Researcher: The target is a Pseudomonadota protein from the amidases related to nicotinamidase.

Target sequence: MIELLKGFPSNVVAIACHGNVSRQDYDDVLIPAVEKALQSHDKVRMLYEVAPDFTGYDAGAAWEDFKTGMVHFTKWDRIAVITDIEWIAGAVKIFGVFLPSSVRVYPLAEAAQARLWITQAP

Starting binder: SEEARQRLIRFIAENLVEMFKGAGHSDEEIYEVALDGAEEAEKTGEYAEELKEIAEEIIRILENQ

The two are predicted to dock like this:
């Protein structure tokens, strides 16, 4: 399940992933939120929280939808991933090196620092 | 395992190439991305070997297409 987080500027897409994340979660929640932000902004930011109750993604299907959602990846100027899951943190750090975005990974205990960074002016 | 590690490295490299090509980037631009990633590996130390292997795999994909 993907929860849209409230209290962020319109150029920030902020979500939390809970339990199992499906293709429908991407199609119904994440992709529409990204498209809406891009209607008003040339560059957007992502705050992506992996909640403690996260269990995984649907095999194969969510990955293909994630790749489709990432078609606009050059329009992301900042990406903050909040997770205590070590393999997710490692994957994000590795991927982030090759992306044109500023990518940071925060532990759940530092979620406030992630929120501050993702909302800061350029 | 080392086999699982190598599969993950190839998976990441293949997806990066696909993403950049899908966004309209040239092979030359993707080479630059790979070189920048390898350079960053020398600066940070964290995941340095993985970053170098991914950069090398991106280059191999571009050379074999």
């Amino acid at each position: 399940m993907i929860e849209l987080l409230k209290g962020f500027p319109s150029n920030v897409v902020a979500i939390a992933c809970h339990g199992n994340v499906s293709r429908q979660d991407y199609d119904d929640v994440l992709i529409p939120a990204v498209e809406k932000a891009l209607q008003s902004h040339d560059k957007v930011r992502m705050l992506y929280e992996v909640a403690p109750d996260f269990t995984g993604y649907d095999a194969g299907a969510a990955w293909e939808d994630f790749k489709t959602g990432m078609v606009h990846f050059t329009k992301w100027d900042r990406i903050a991933v909040i997770t205590d899951i070590e393999w997710i943190a490692g994957a994000v750090k590795i991927f982030g090196v090759f992306l044109p975005s500023s990518v940071r990974v925060y532990p759940l205990a530092e979620a406030a620092q992630a929120r501050l960074w993702i909302t800061q002016a350029p | 395992s080392e086999e699982a590690r190598q599969r993950l490295i190839r998976f990441i490299a293949e997806n990066l190439v696909e993403m950049f090509k899908g966004a309209g980037h040239s092979d030359e631009e993707i080479y630059e991305v790979a070189l920048d990633g390898a350079e960053e590996a020398e600066k940070t130390g964290e995941y340095a070997e993985e970053l170098k292997e991914i950069a090398e795999e991106i280059i191999r994909i571009l050379e074999n297409q």

Modeller: All structures and binding outcomes here are a model's predictions, and none is an experimental measurement.

Researcher: The first mutant makes the binder swaps Leu16Phe and Ala34Leu. Leu16, in helix 1, rests against the target's Phe95 and Phe98, while Ala34, in helix 2, grazes Phe98. What happens?

Modeller: It badly underperforms the starting design in silico. The binder has no reliable placement on the target, perhaps because the larger side chains crowd the space around Phe98.

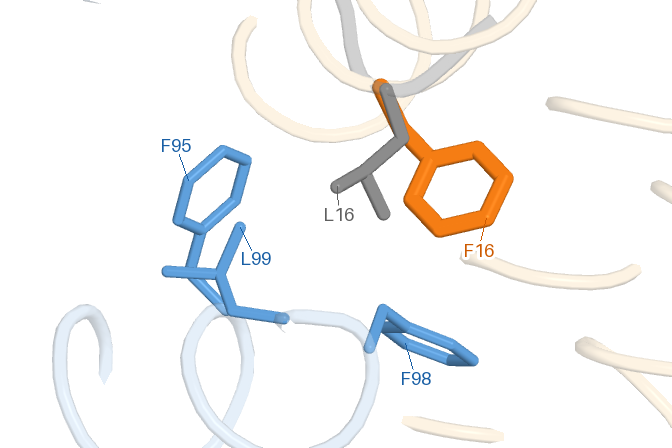
Leu16Phe is shown with the old side chain gray, the new one orange, and target Phe95, Phe98 and Leu99 blue. These views use one predicted model apiece and draw its polar contacts as dashes; only those that persist from model to model count as bonds in the text.

Researcher: What about Phe20Tyr in helix 1, where the binder's ring meets target Phe73?

Modeller: That is predicted to boost binding, giving a new best design so far. Tyr20 keeps the Phe73 contact and adds a hydrogen bond to the backbone of target Phe98. Its hydroxyl probably anchors the ring at a second point.

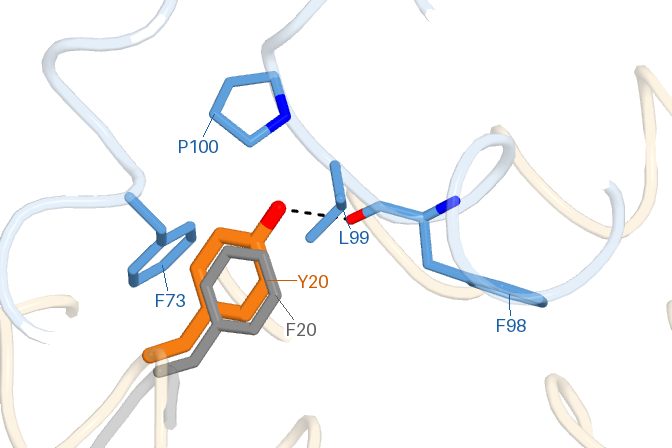
Phe20Tyr is shown with target Phe73, Phe98, Leu99 and Pro100.

Researcher: Take Glu46Tyr with Leu51Phe. The binder's loop residue Glu46 forms a salt bridge with target Lys93, and Leu51, in helix 3, contacts target Ile94, Val97 and Phe98.

Modeller: The pair is expected to hurt greatly. No dependable binding arrangement emerges. Losing the charge pair or forcing in a rigid ring could each be responsible.

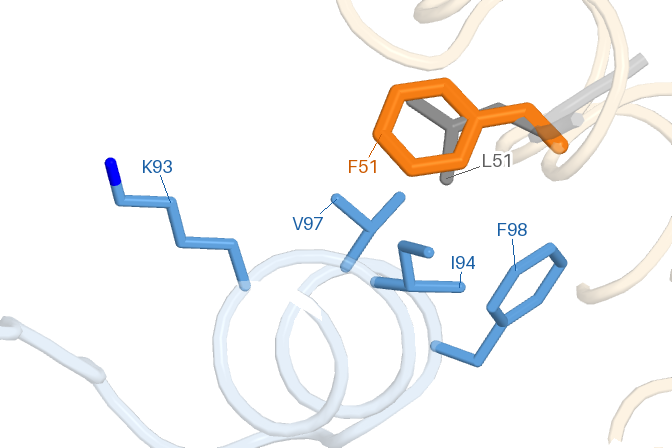
Leu51Phe is shown with target Lys93, Ile94, Val97 and Phe98.

Researcher: And Phe11Lys with Tyr20Met? In helix 1, Phe11 lies against target Trp63, while Tyr20 links target Phe73 and Phe98.

Modeller: This mutant falls far below the best design so far in silico. Lys11 finds no lasting partner, and Met20 only brushes Phe73, without the hydrogen bond. Giving up both rings likely costs too much hydrophobic packing.

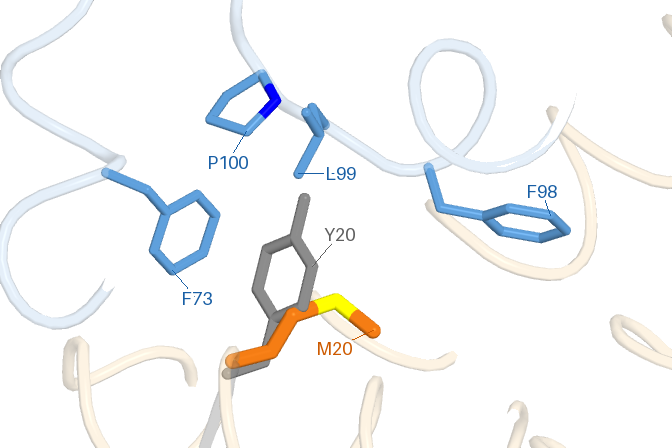
Tyr20Met is shown with target Phe73 and Phe98.

Researcher: How do Val33Asp and Ile54Asp fare? The original residues, in binder helices 2 and 3, both touch target Phe98.

Modeller: They are predicted to diminish binding sharply. The binder's position becomes uncertain, plausibly because burying carboxylates against a nonpolar ring strips away their water without compensation.

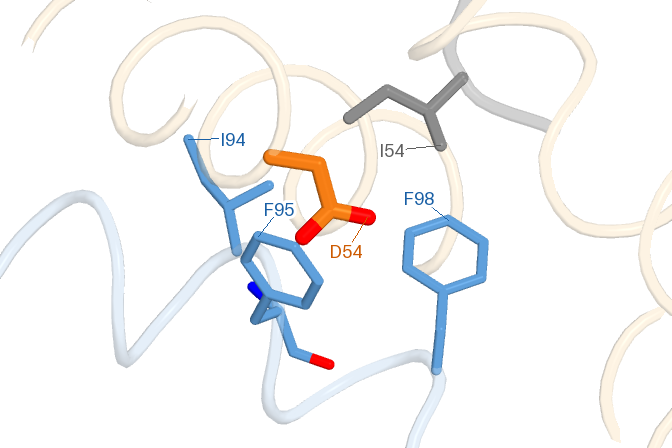
Ile54Asp is laid onto the earlier design's pose beside target Ile94, Phe95 and Phe98.

Researcher: Consider Asn15Gln with His25Phe. Asn15, in helix 1, sits against target Trp63, and the binder's loop residue His25 just reaches target Thr74.

Modeller: This mutant outperforms the best design so far in silico, so both swaps join Tyr20. Gln15 still meets Trp63, and Phe25 settles against Thr74. That fuller contact may explain the gain, though neither swap appears alone.

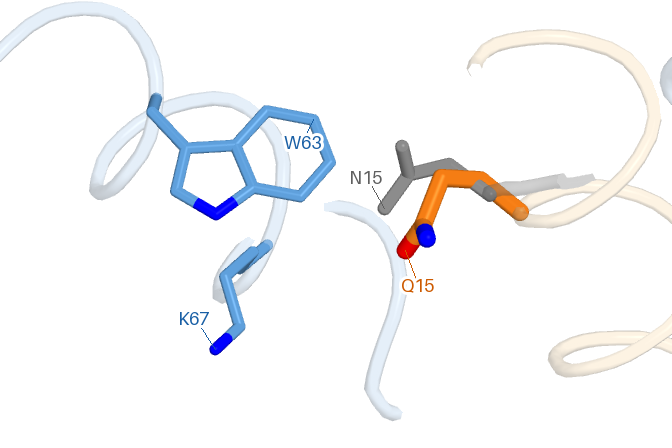
Asn15Gln is shown with target Trp63 and Lys67.

Researcher: What does the reversal Tyr20Phe do, given that Tyr20 touches target Phe73 and bonds to the Phe98 backbone?

Modeller: It is expected to hurt, so Tyr20 stays. Phe20 contacts target Phe73 and Pro100 but cannot make the hydrogen bond. Single swaps in both directions now suggest that the hydroxyl matters.

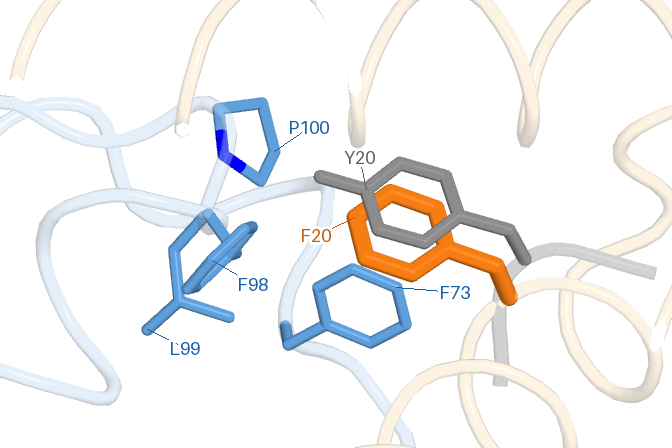
Tyr20Phe is shown with target Phe73, Phe98 and Pro100.

Researcher: Suppose Tyr20Val replaces that same tyrosine, alongside Ala55Phe in helix 3, where alanine touches target Phe98.

Modeller: Predicted binding diminishes greatly, and no trustworthy complex forms. Valine probably cannot span the tyrosine's site, while phenylalanine may overfill the alanine's.

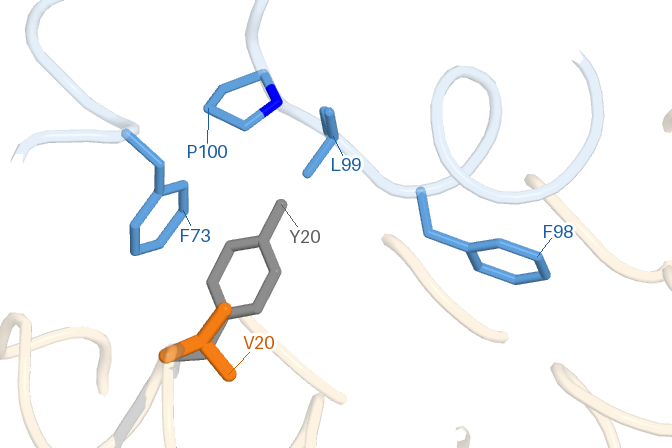
Tyr20Val is laid onto the earlier design's pose beside target Phe73 and Phe98.

Researcher: What of Phe11Ile with Ile54Phe? The old side chains meet target Trp63 and Phe98, respectively.

Modeller: The mutant underperforms heavily in silico. Ile11 hardly reaches Trp63, although Phe54 contacts both target Ile94 and Phe98. Weaker packing at Trp63 is a plausible cause, but the added bulk at 54 could contribute.

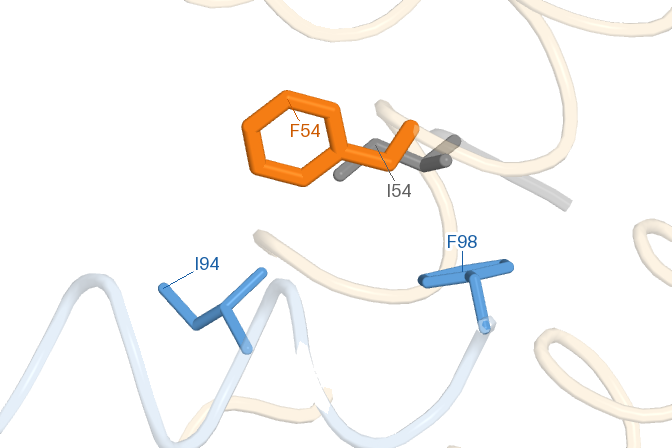
Ile54Phe is shown with target Ile94 and Phe98.

Researcher: And Glu50Asn, at a helix 3 position that skims target Ile94?

Modeller: Predicted binding is essentially unchanged, and Glu50 stays. Asn50 skims Ile94 too, suggesting that this peripheral position depends little on its charge.

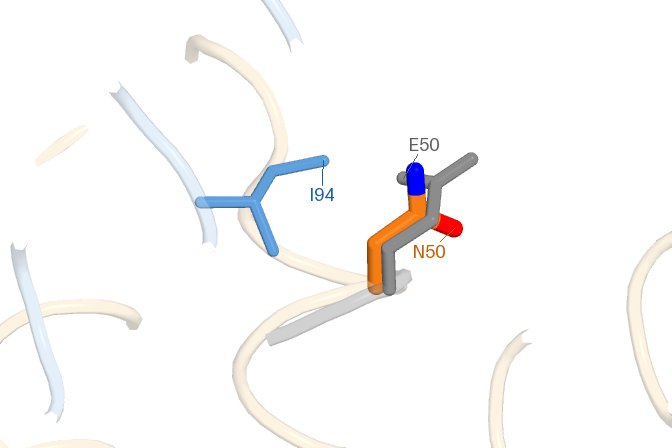
Glu50Asn is shown with target Ile94.

Researcher: Met19Glu changes a helix 1 residue nestled among target Phe66, Met70 and Phe73. What follows?

Modeller: This swap alone is expected to hurt severely. Glu19 retains Met70 but loses both rings. A flexible, nonpolar methionine probably fits this greasy patch much better than a charged group does.

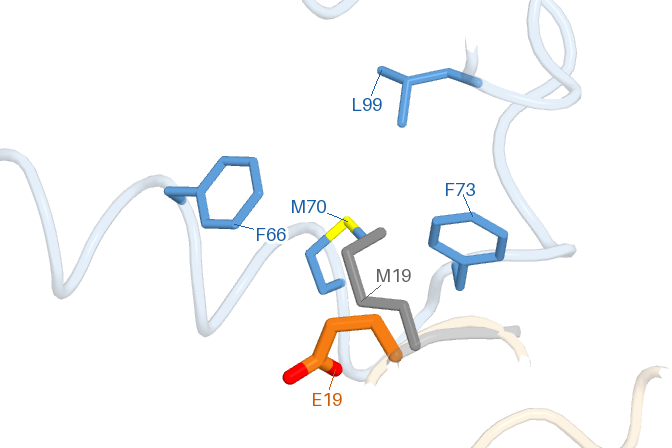
Met19Glu is shown with target Phe66, Met70 and Phe73.

Researcher: How about Gly37Asn and Glu40Leu in helix 2? Gly37 lightly touches target Val97 and Phe98, and Glu40 leans on Val97.

Modeller: Together they are predicted to diminish binding steeply. Asn37 presses against Val97 and Phe98, but Leu40 has no stable contact, and binder Val33 loses Phe98. A side chain at 37 may wedge the helix away.

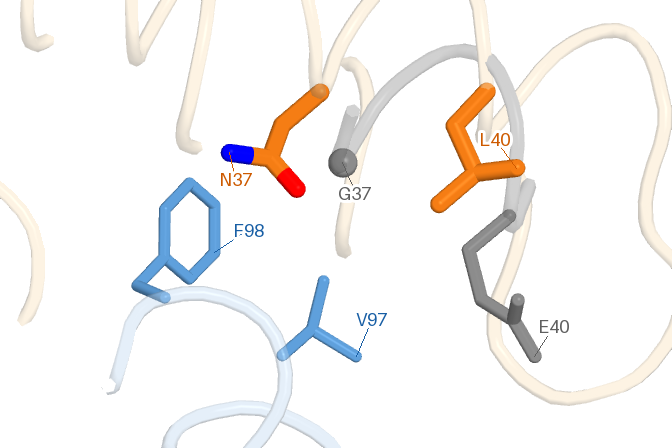
Gly37Asn and Glu40Leu are shown with target Val97 and Phe98.

Researcher: Take Leu16Tyr with Tyr20Ala. Leu16 contacts target Phe95 and Phe98, and Tyr20 bridges target Phe73 and Phe98.

Modeller: In silico, this underperforms by a wide margin, with no credible docking. It may push a hydroxyl into a tight nonpolar site while emptying the tyrosine's place next door.

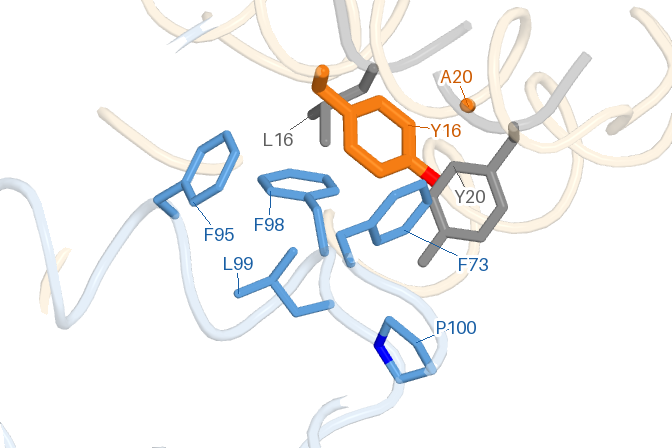
Leu16Tyr and Tyr20Ala are shown with target Phe73, Phe95 and Phe98.

Researcher: What if Tyr20Phe replaces the bridging tyrosine together with Ile30Gly? Ile30, in helix 2, has no consistent target contact.

Modeller: That is expected to hurt greatly. Phe20 only grazes target Phe73 and Phe98, and Gly30 stays unengaged, though binder Glu18 gains a salt bridge to target Lys67 and binder Phe25 reaches Phe73. The loss exceeds that of Tyr20Phe alone, so glycine may loosen the binder's own fold.

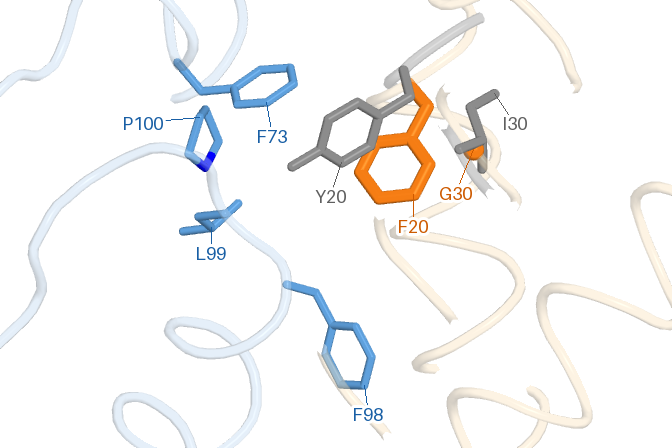
Tyr20Phe and Ile30Gly are shown with target Phe73 and Phe98.

Researcher: And Tyr20Val at that bridge, paired with Tyr47Trp? The binder's loop residue Tyr47 covers target Gly90, Lys93 and Ile94.

Modeller: Binding is predicted to diminish drastically, and the binder cannot be placed with confidence. Losing Tyr20 might be enough to explain this, so the tryptophan's own effect remains unknown.

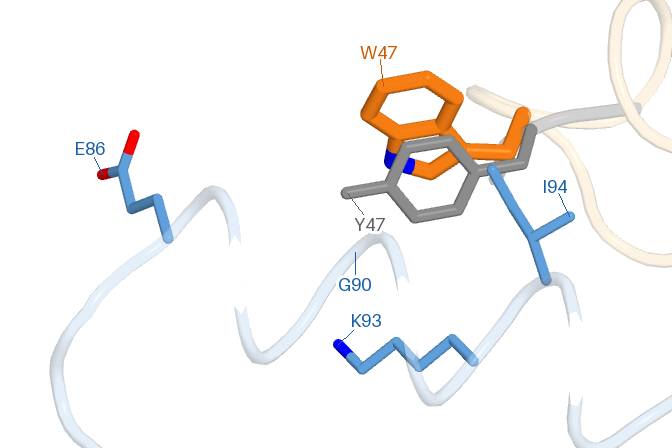
Tyr47Trp is laid onto the earlier design's pose beside target Gly90, Lys93 and Ile94.

Researcher: Consider Met19Trp with Val33Trp. Met19 sits among target Phe66, Met70 and Phe73, and Val33 meets target Phe98.

Modeller: This mutant strongly underperforms in silico and has no well-defined binding position. Both sites are hydrophobic, but two bulky indole rings probably exceed the available room.

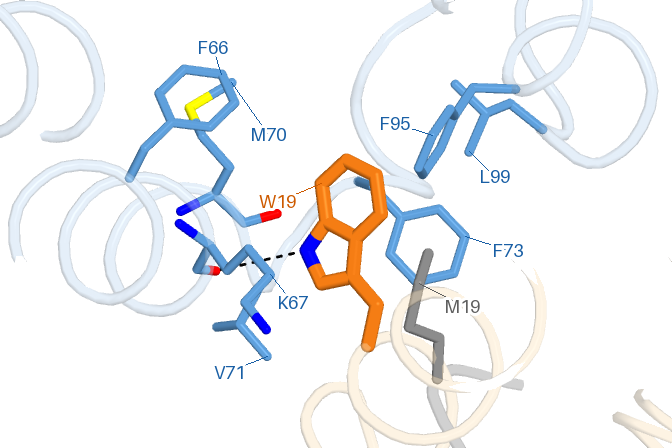
Met19Trp is shown with target Phe66, Met70, Phe73 and Phe95.

Researcher: What comes of Gln15Ala with Leu51Ile? Gln15 touches target Trp63, and Leu51 touches target Ile94, Val97 and Phe98.

Modeller: It roughly matches the best design so far in silico and is not adopted. Ala15 contacts target Trp63 and Phe95, Ile51 keeps leucine's partners, and binder Glu18 gains a salt bridge with target Lys67. Both swaps may be tolerated, or their effects may cancel.

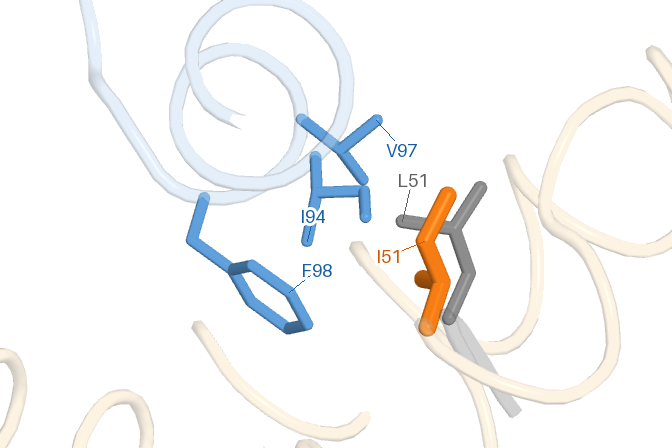
Leu51Ile is shown with target Ile94, Val97 and Phe98.

Researcher: And Ala23Glu with Glu40Asn? Ala23, in helix 1, adjoins target Phe73, while Glu40 rests on target Val97.

Modeller: They are expected to make little difference, and neither is kept. Glu23 contacts target Phe73 and Thr74, Asn40 only brushes Val97, and binder Glu18 again pairs with target Lys67. Small gains and losses at the rim may balance.

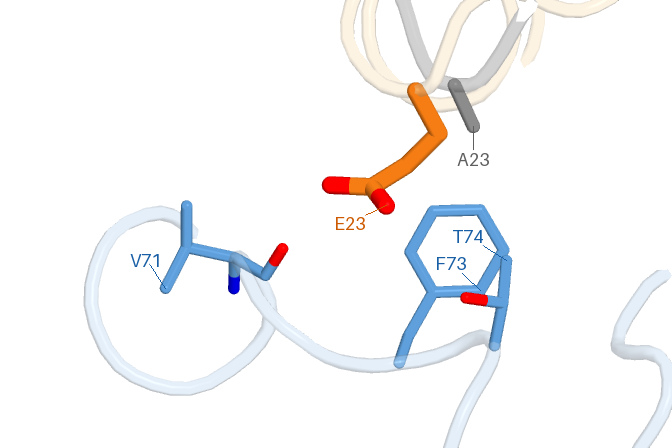
Ala23Glu is shown with target Val71, Phe73 and Thr74.

Researcher: How about Asp36Asn with Leu51Ile? Asp36, in helix 2, has no regular target partner, while Leu51 meets target Ile94, Val97 and Phe98.

Modeller: The pair is predicted to boost binding, and both swaps are kept. Asn36 still lacks a partner, Ile51 touches the same residues, and binder Glu40 loses Val97. These contacts do not explain the gain, and neither swap can be credited alone.

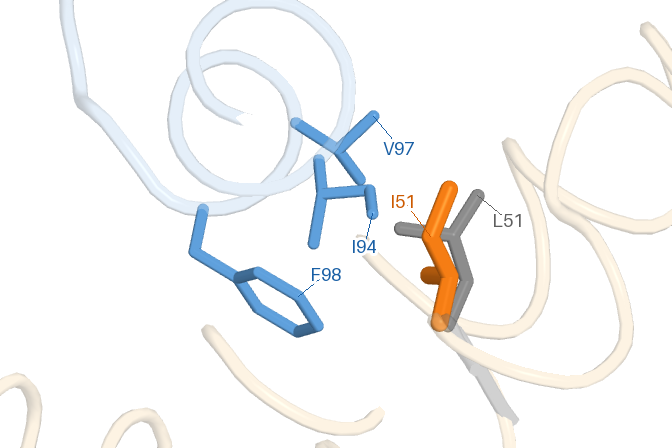
Leu51Ile is shown beside target Ile94, Val97 and Phe98.

Researcher: Which design is best overall?

Modeller: The one carrying Asn15Gln, Phe20Tyr, His25Phe, Asp36Asn and Leu51Ile. It far outperforms the start in silico, with a confidently predicted interface.

Final binder: SEEARQRLIRFIAEQLVEMYKGAGFSDEEIYEVALNGAEEAEKTGEYAEEIKEIAEEIIRILENQ

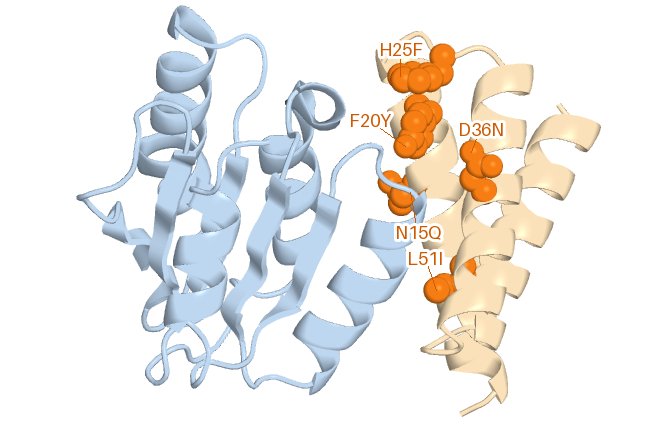
The final complex shows the target in pale blue and the binder in pale orange, with side chains changed from the start as orange spheres.

Researcher: What does this target want from a binder?

Modeller: The predictions favor closely fitted hydrophobic side chains around target Phe98, supplied by binder Leu16, Val33, Ile51, Ile54, Ala55 and Ile58, with Ile12 on neighboring target Phe95. The clearest individual preferences are tyrosine at binder position 20, for its ring and its hydrogen bond to the target backbone, and nonpolar methionine over glutamate at 19.

Around that center, binder Phe11 and Gln15 cover target Trp63, with Gln15 also hydrogen bonding to it in the final model. Binder Phe25 meets target Thr74, and binder Glu46 and Tyr47 offer target Lys93 a negative charge and an aromatic surface. Binder positions 15, 23 and 50 appear more permissive.

The predictions disfavor charges in the hydrophobic patch, larger rings where compact side chains already fit, and replacing Tyr20. Glycine in place of binder Ile30 also looks costly. Much of this evidence comes from paired swaps, so the individual penalties remain uncertain.